Interface mutations in a helical minibinder against UPF0102 protein I862_03975

A surface that mixes nonpolar and charged groups poses a chemical problem: a binder must cover the former while compensating for any water it strips from the latter. The site on UPF0102 protein I862_03975, from Alphaproteobacteria, was of this kind, with aromatic and aliphatic side chains lying among acidic and basic ones. All structures and outcomes described here were computational predictions, not experimental measurements.

Target sequence: MLKSYQYGLRGEELGCEYLRSKGYKILSIRFKTAYGEIDIIACHEDTIIFTEVKARTKLKHYEVLSNKQIKRISQAANYYLAENSINDKDIRFDFILLEGNKVVSHIENAWEYAE

Starting binder sequence: SEARREAKRLRKKLKQYQKEQAAIKAFLAKEEKKLKDDDDDDVKDMIEFLRMLLPRKRKRIAEIRAELEEVMAQ

Predicted structure:
């Protein structure tokens, strides 16, 4: 029997499947810190990619890319890098947009690190 | 050779950012065309989101160009 549960988790799984199909290595999913949560952390060509995944119908919530949210995601990314002793790789912040059950857009470098 | 390697790295980075900018612009144009046929709130939200990304990308491209120019002057 196919498991057809409703997905907060399935959005991130779809994002991971997409990224793997593009040659990315998935390092972590739903990485939680005191500063915030990062949906997907991946590696591609020696770059660490911190990825936010959102359904198209949730974009009216500007907090996804507000200055406050970008700073919290940046702090969480720093925590991940420090915890894993990563100091010699480039970083990137990507956005994956879902519509229904598929990735409809992958925006690379969607935002920049912010203090 | 050090300056040459850095310039090569920056040119590659610049090309990637320009490609990303072009993709955002194409996606934005596609969404804007939808508004001519359908007054959809989800389309309006997407347009606003994409329009927020473009100034950030434009600024970053300008910064990379300035850095490349500085390296090439060495």
């Amino acid at each position: 029997m196919l498991k057809s549960y409703q997905y907060g988790l399935r959005g991130e799984e779809l994002g991971c499947e997409y990224l793997r199909s593009k040659g990315y290595k998935i390092l972590s999913i739903r990485f939680k810190t005191a500063y915030g949560e990062i949906d997907i952390i991946a590696c591609h060509e020696d770059t660490i990619i911190f990825t936010e995944v959102k359904a198209r119908t949730k974009l009216k919530h500007y907090e996804v890319l507000s200055n406050k949210q970008i700073k919290r995601i940046s702090q969480a990314a720093n925590y991940y890098l420090a915890e894993n002793s990563i100091n010699d790789k480039d970083i990137r912040f990507d956005f994956i947009l879902l519509e229904g059950n598929k990735v409809v857009s992958h925006i690379e470098n969607a935002w920049e690190y912010a203090e | 050779s050090e300056a040459r390697r850095e310039a090569k790295r920056l040119r590659k980075k610049l090309k990637q950012y320009q490609k990303e900018q072009a993709a955002i612009k194409a996606f934005l144009a596609k969404e804007e065309k939808k508004l001519k046929d359908d007054d959809d709130d989800d389309v309006k939200d997407m347009i606003e989101f994409l329009r927020m990304l473009l100034p950030r990308k434009r600024k970053r491209i300008a910064e990379i160009r300035a850095e490349l120019e500085e390296v090439m002057a060495q």

The 74-residue binder met the target through helices 1 and 2. Each design was made from, and compared with, the best one so far, termed the baseline. Residues belong to the binder unless assigned to the target.

Mutating Glu20 to Asp and Lys57 to Gln was strongly disfavored by the calculation. Glu20, on helix 1, had hydrogen-bonded to target Asn109 while lying near the like charge of target Glu108. Lys57, on helix 2, had bonded to the backbone of both loop residues. Shorter side chains may have fallen out of reach, but no reliable binding geometry emerged to show this.

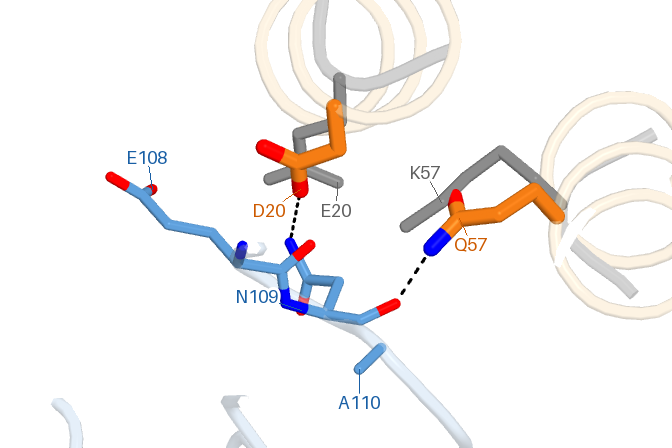
Glu20 to Asp and Lys57 to Gln, with old side chains in gray, new ones in orange and target Glu108, Asn109 and Ala110 in blue. Dashes in these pictures mark polar contacts in a single prediction; the description keeps to bonds found in a majority of the models.

The design with Tyr17 to His and Met52 to Phe was predicted to bind worse. Tyr17 of helix 1 had touched target Asn109 and hydrogen-bonded to target Glu112, while Met52 of helix 2 had rested on target Leu65. The mutant's placement was uncertain, so a lost hydrogen bond could not be distinguished from a poorly fitting ring.

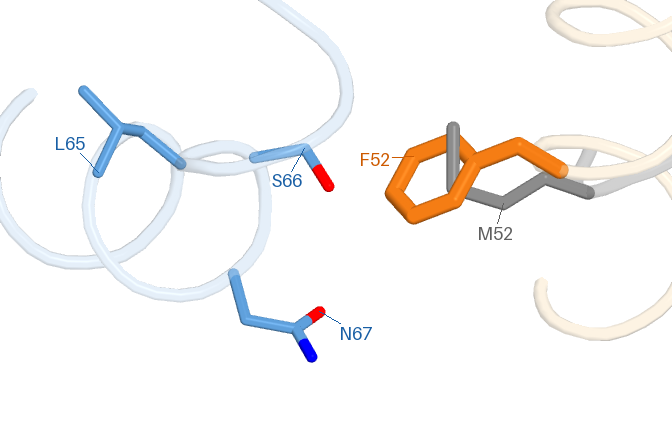
Met52 to Phe, beside target Leu65, Ser66 and Asn67.

Glu20 to Leu with Glu31 to Ser was predicted to destabilize the complex greatly. Leucine could not keep the hydrogen bond to target Asn109, and serine, farther along helix 1, could not keep the salt bridge to target Arg56. Either loss may have mattered, though no dependable structure was obtained.

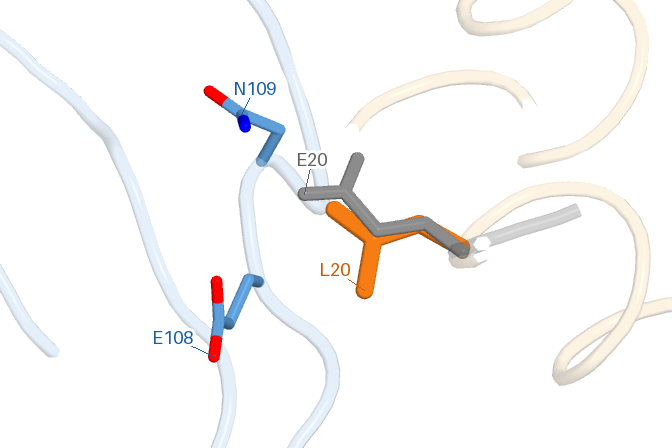
Glu20 to Leu, with target Glu108 and Asn109.

Phe49 to Ile together with Leu53 to Tyr was strongly disfavored by the calculation. These helix 2 residues had formed a nonpolar patch, Phe49 against target Leu59, Leu65, Phe95 and Ile107, and Leu53 against target Ile107 and Ala110. Shrinking one while enlarging the other plausibly spoiled the fit, although the new contacts could not be established.

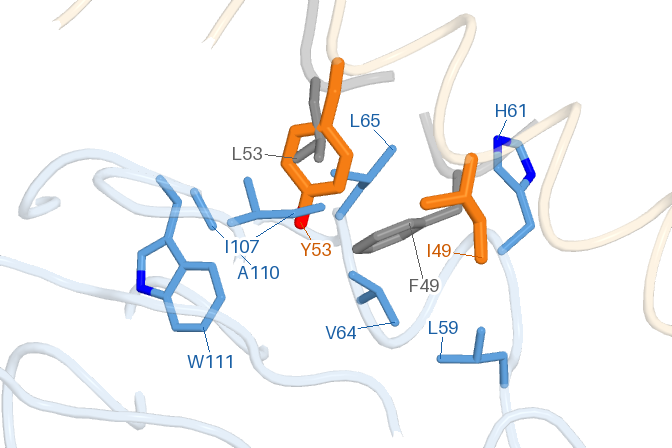
Phe49 to Ile and Leu53 to Tyr, among target Leu59, Leu65, Ile107, Ala110 and Trp111.

With Tyr17 to Thr and Leu53 to Thr, the design was predicted to bind far worse. Threonine is short, polar and a modest helix former, so it may have neither reached target Glu112 from position 17 nor covered target Ile107 from position 53. The modelled complex was too uncertain to confirm either idea.

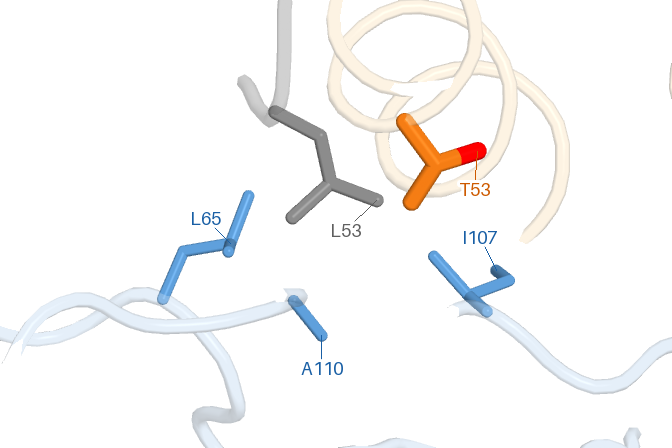
Leu53 to Thr, near target Leu65, Ile107 and Ala110.

Tyr17 to Arg with Asp45 to Ala was favored by the calculation, and this design became the baseline. Arg17 stayed against target Asn109 but lacked tyrosine's hydrogen bond to target Glu112. On helix 2, Ala45 kept contact with target Lys60 and added target Leu59, a suitable neighbor for a methyl group, while Asp42 gained a salt bridge to target Lys60. The two mutations' contributions were not separated.

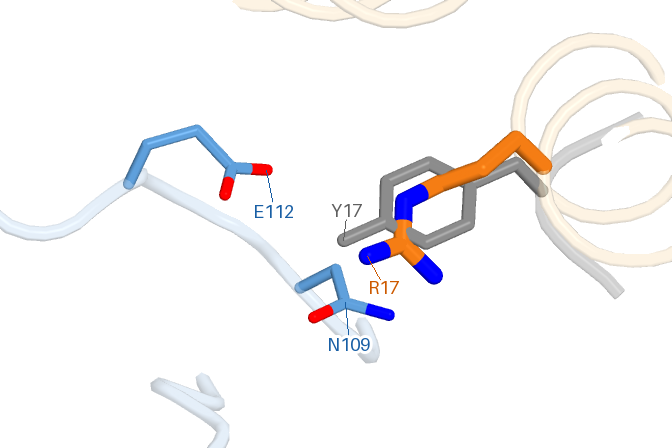
Tyr17 to Arg, with target Asn109 and Glu112.

Combining Glu31 to Met with Lys57 to Pro was predicted to destabilize the complex severely. Methionine removed the charge that had paired with target Arg56. Proline removed the amine that had bonded to the backbone of target Glu108 and Asn109, and may also have distorted helix 2. The binder could not be positioned with any certainty.

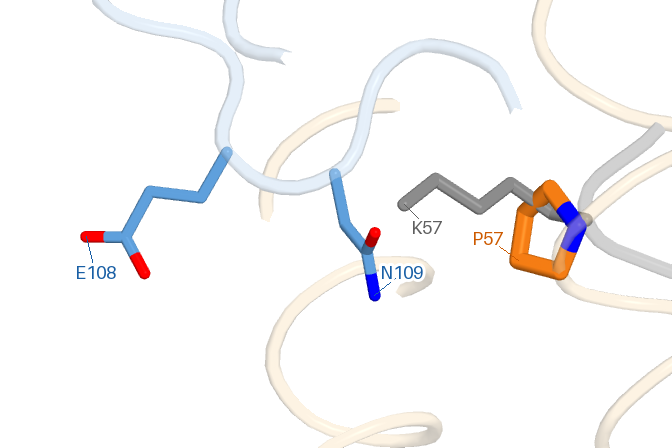
Lys57 to Pro, beside target Glu108 and Asn109.

Phe27 to His left predicted binding about the same. The phenyl ring on helix 1 had lain against target Ser105, which histidine only grazed. That contact apparently contributed little in this baseline, and Phe27 was retained.

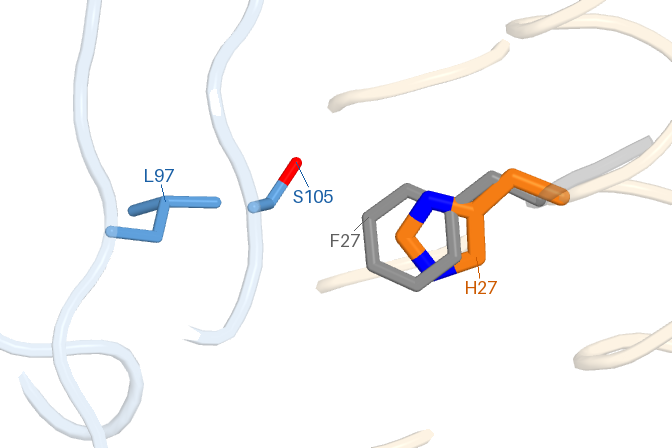
Phe27 to His, near target Leu97 and Ser105.

Glu20 to Ala was predicted to bind far better and was carried forward. Alanine still touched target Asn109 and, although it gave up the hydrogen bond, no longer held a negative charge beside target Glu108. Relief of repulsion was a likely cause, perhaps helped by small size, since the earlier design containing Leu20 had fared poorly. The binder also shifted: Lys34 paired with target Glu99, Asp42 traded its salt bridge for contact with target Arg56 and Leu59, and Ala45 left target Leu59 and Lys60.

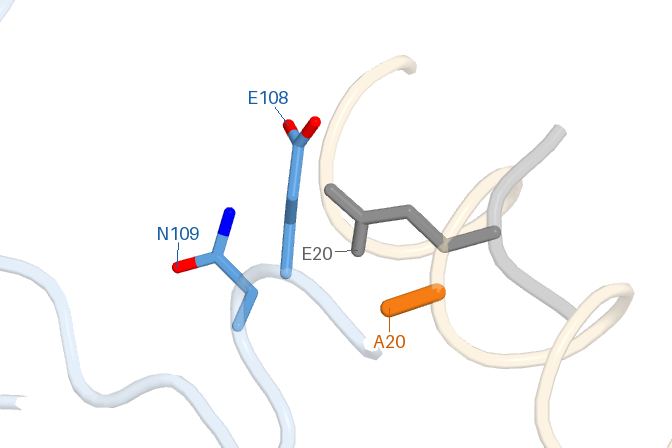
Glu20 to Ala, with target Glu108 and Asn109.

Pairing Asp41 to Ile with Phe49 to Trp gave a design that the calculation disfavored. On helix 2, Asp41 had only brushed target Leu59 and Lys60, and isoleucine found no lasting partner. Trp49 kept phenylalanine's contacts with target Leu65, Phe95 and Trp111 and bonded to the target Leu65 backbone, but lost target Val64. Arg60 also lost its salt bridge to target Glu112, suggesting that the interface adjusted at a cost.

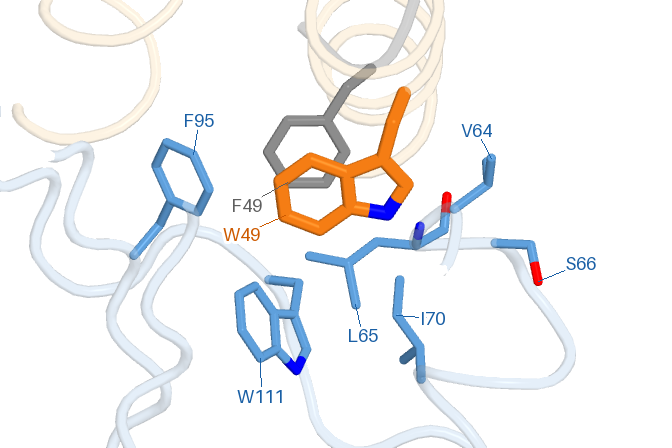
Phe49 to Trp, among target Val64, Leu65, Phe95 and Trp111.

Ala20 to Asp was predicted to destabilize the complex greatly. Aspartate restored the hydrogen bond to target Asn109 but again put a carboxylate near target Glu108. Elsewhere, Phe27 parted from target Leu97 and Lys34 from target Glu99. This single mutation suggested that an acid here cost more than its hydrogen bond returned.

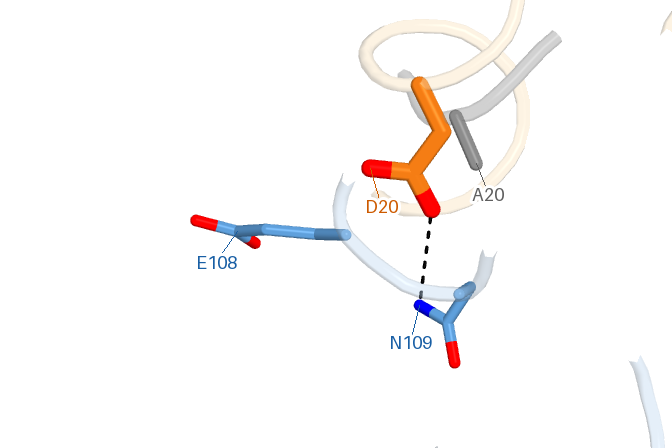
Ala20 to Asp, beside target Glu108 and Asn109.

Lys34 to Arg with Leu50 to Phe was predicted to stabilize the complex, and both entered the baseline. Arg34, on helix 1, kept the salt bridge to target Glu99 and lay against target Arg56 despite their like charges, as flat guanidinium groups can. On helix 2, Leu50 had scarcely reached target Ile107, whereas Phe50 met both target Phe95 and Ile107. Phe27 also gained target Phe95, and Phe49 gained target Ser66 and Ile70. Fuller nonpolar coverage may have helped, but neither mutation was tested alone.

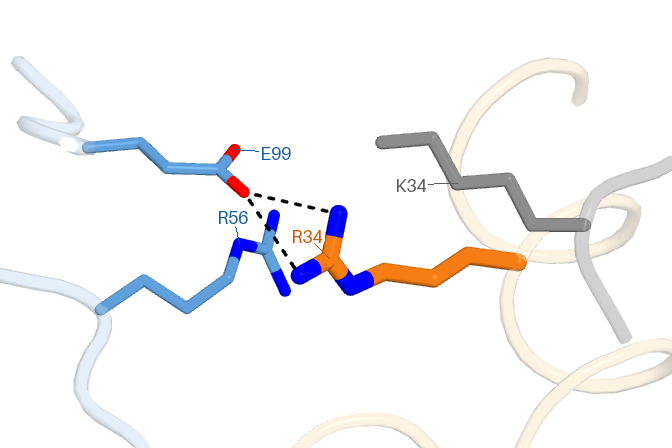
Lys34 to Arg, with target Arg56 and Glu99.

Asp42 to Glu was neither favored nor disfavored, and was not adopted. Both acids rested on target Tyr62, so the extra methylene brought no new partner.

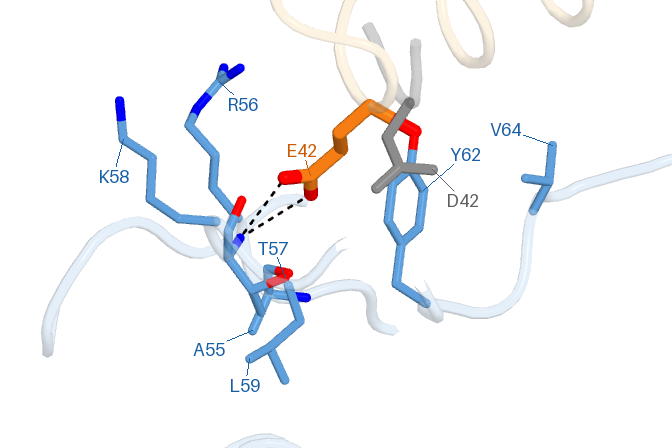
Asp42 to Glu, near target Arg56, Leu59, Tyr62 and Val64.

The design carrying Glu31 to Asp and Leu53 to Phe was predicted to bind far worse. Asp31 preserved the salt bridge to target Arg56, but position 53 moved from target Trp111 to target Ile70. Phe49 lost target Ser66 and Trp111, and Phe27 lost target Phe95. The larger ring may have disturbed this cluster, though the shorter acid could also have contributed.

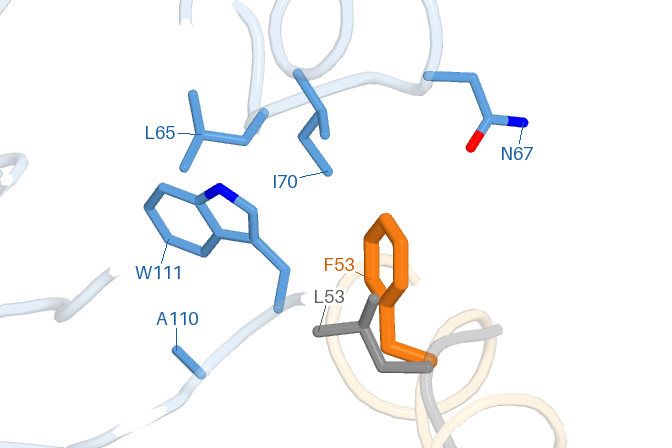
Leu53 to Phe, among target Leu65, Ile70 and Trp111.

Ala20 to Val with Arg56 to Asp was strongly disfavored by the calculation. Valine still touched target Asn109, but the binder's Arg56, on helix 2, had hydrogen-bonded to target Asn67, and aspartate made no persistent contact. Lys19 also lost a salt bridge to target Glu108. The lost polar contacts, valine's branched bulk or both may have been responsible.

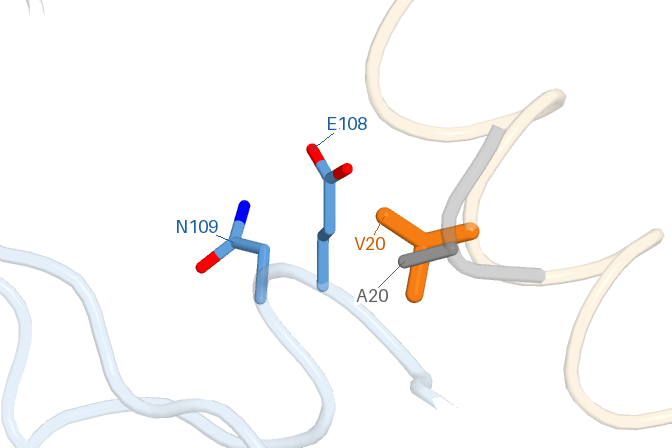
Ala20 to Val, with target Glu108 and Asn109.

Asp42 to Phe was predicted to bind about as well as the baseline, which was retained. Where aspartate had touched target Tyr62, phenylalanine also reached target Arg56, Thr57 and Leu97, and positions 41 and 42 made backbone hydrogen bonds to target Tyr62. These added contacts did not explain the unchanged outcome.

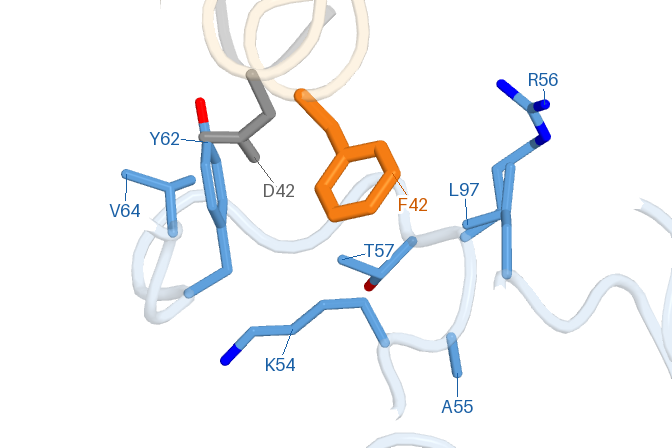
Asp42 to Phe, among target Arg56, Thr57, Tyr62 and Leu97.

The best design overall carried Tyr17 to Arg, Glu20 to Ala, Lys34 to Arg, Asp45 to Ala and Leu50 to Phe. It was predicted to bind far better than the start, with a confidently modelled interface.

Final binder sequence: SEARREAKRLRKKLKQRQKAQAAIKAFLAKEEKRLKDDDDDDVKAMIEFFRMLLPRKRKRIAEIRAELEEVMAQ

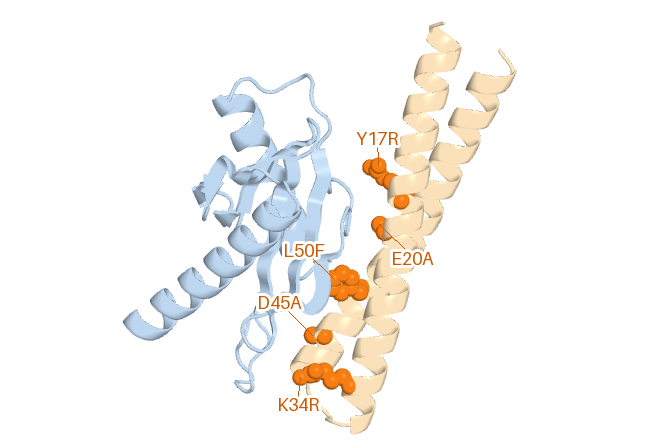
The final complex, with the target in pale blue, the binder in pale orange and side chains that differ from the start as orange spheres.

The predictions favored a nonpolar center, with Phe27 and Phe50 over target Phe95 and Ile107, and Phe49 and Leu53 against target Trp111. Around it they favored complementary polar groups: Arg17 and Lys57 at target Glu112, Lys19 at target Glu108, Glu31 at target Arg56, Arg34 at target Glu99, and binder Arg56 at target Asn67. The clearest single preference was for small, uncharged alanine at position 20, whereas position 42 accepted either an acid or an aromatic ring. The calculations argued against an acid at position 20 and, on the evidence of paired mutations only, against resizing Phe49 or Leu53 or replacing Glu31, Arg56 or Lys57 on the binder.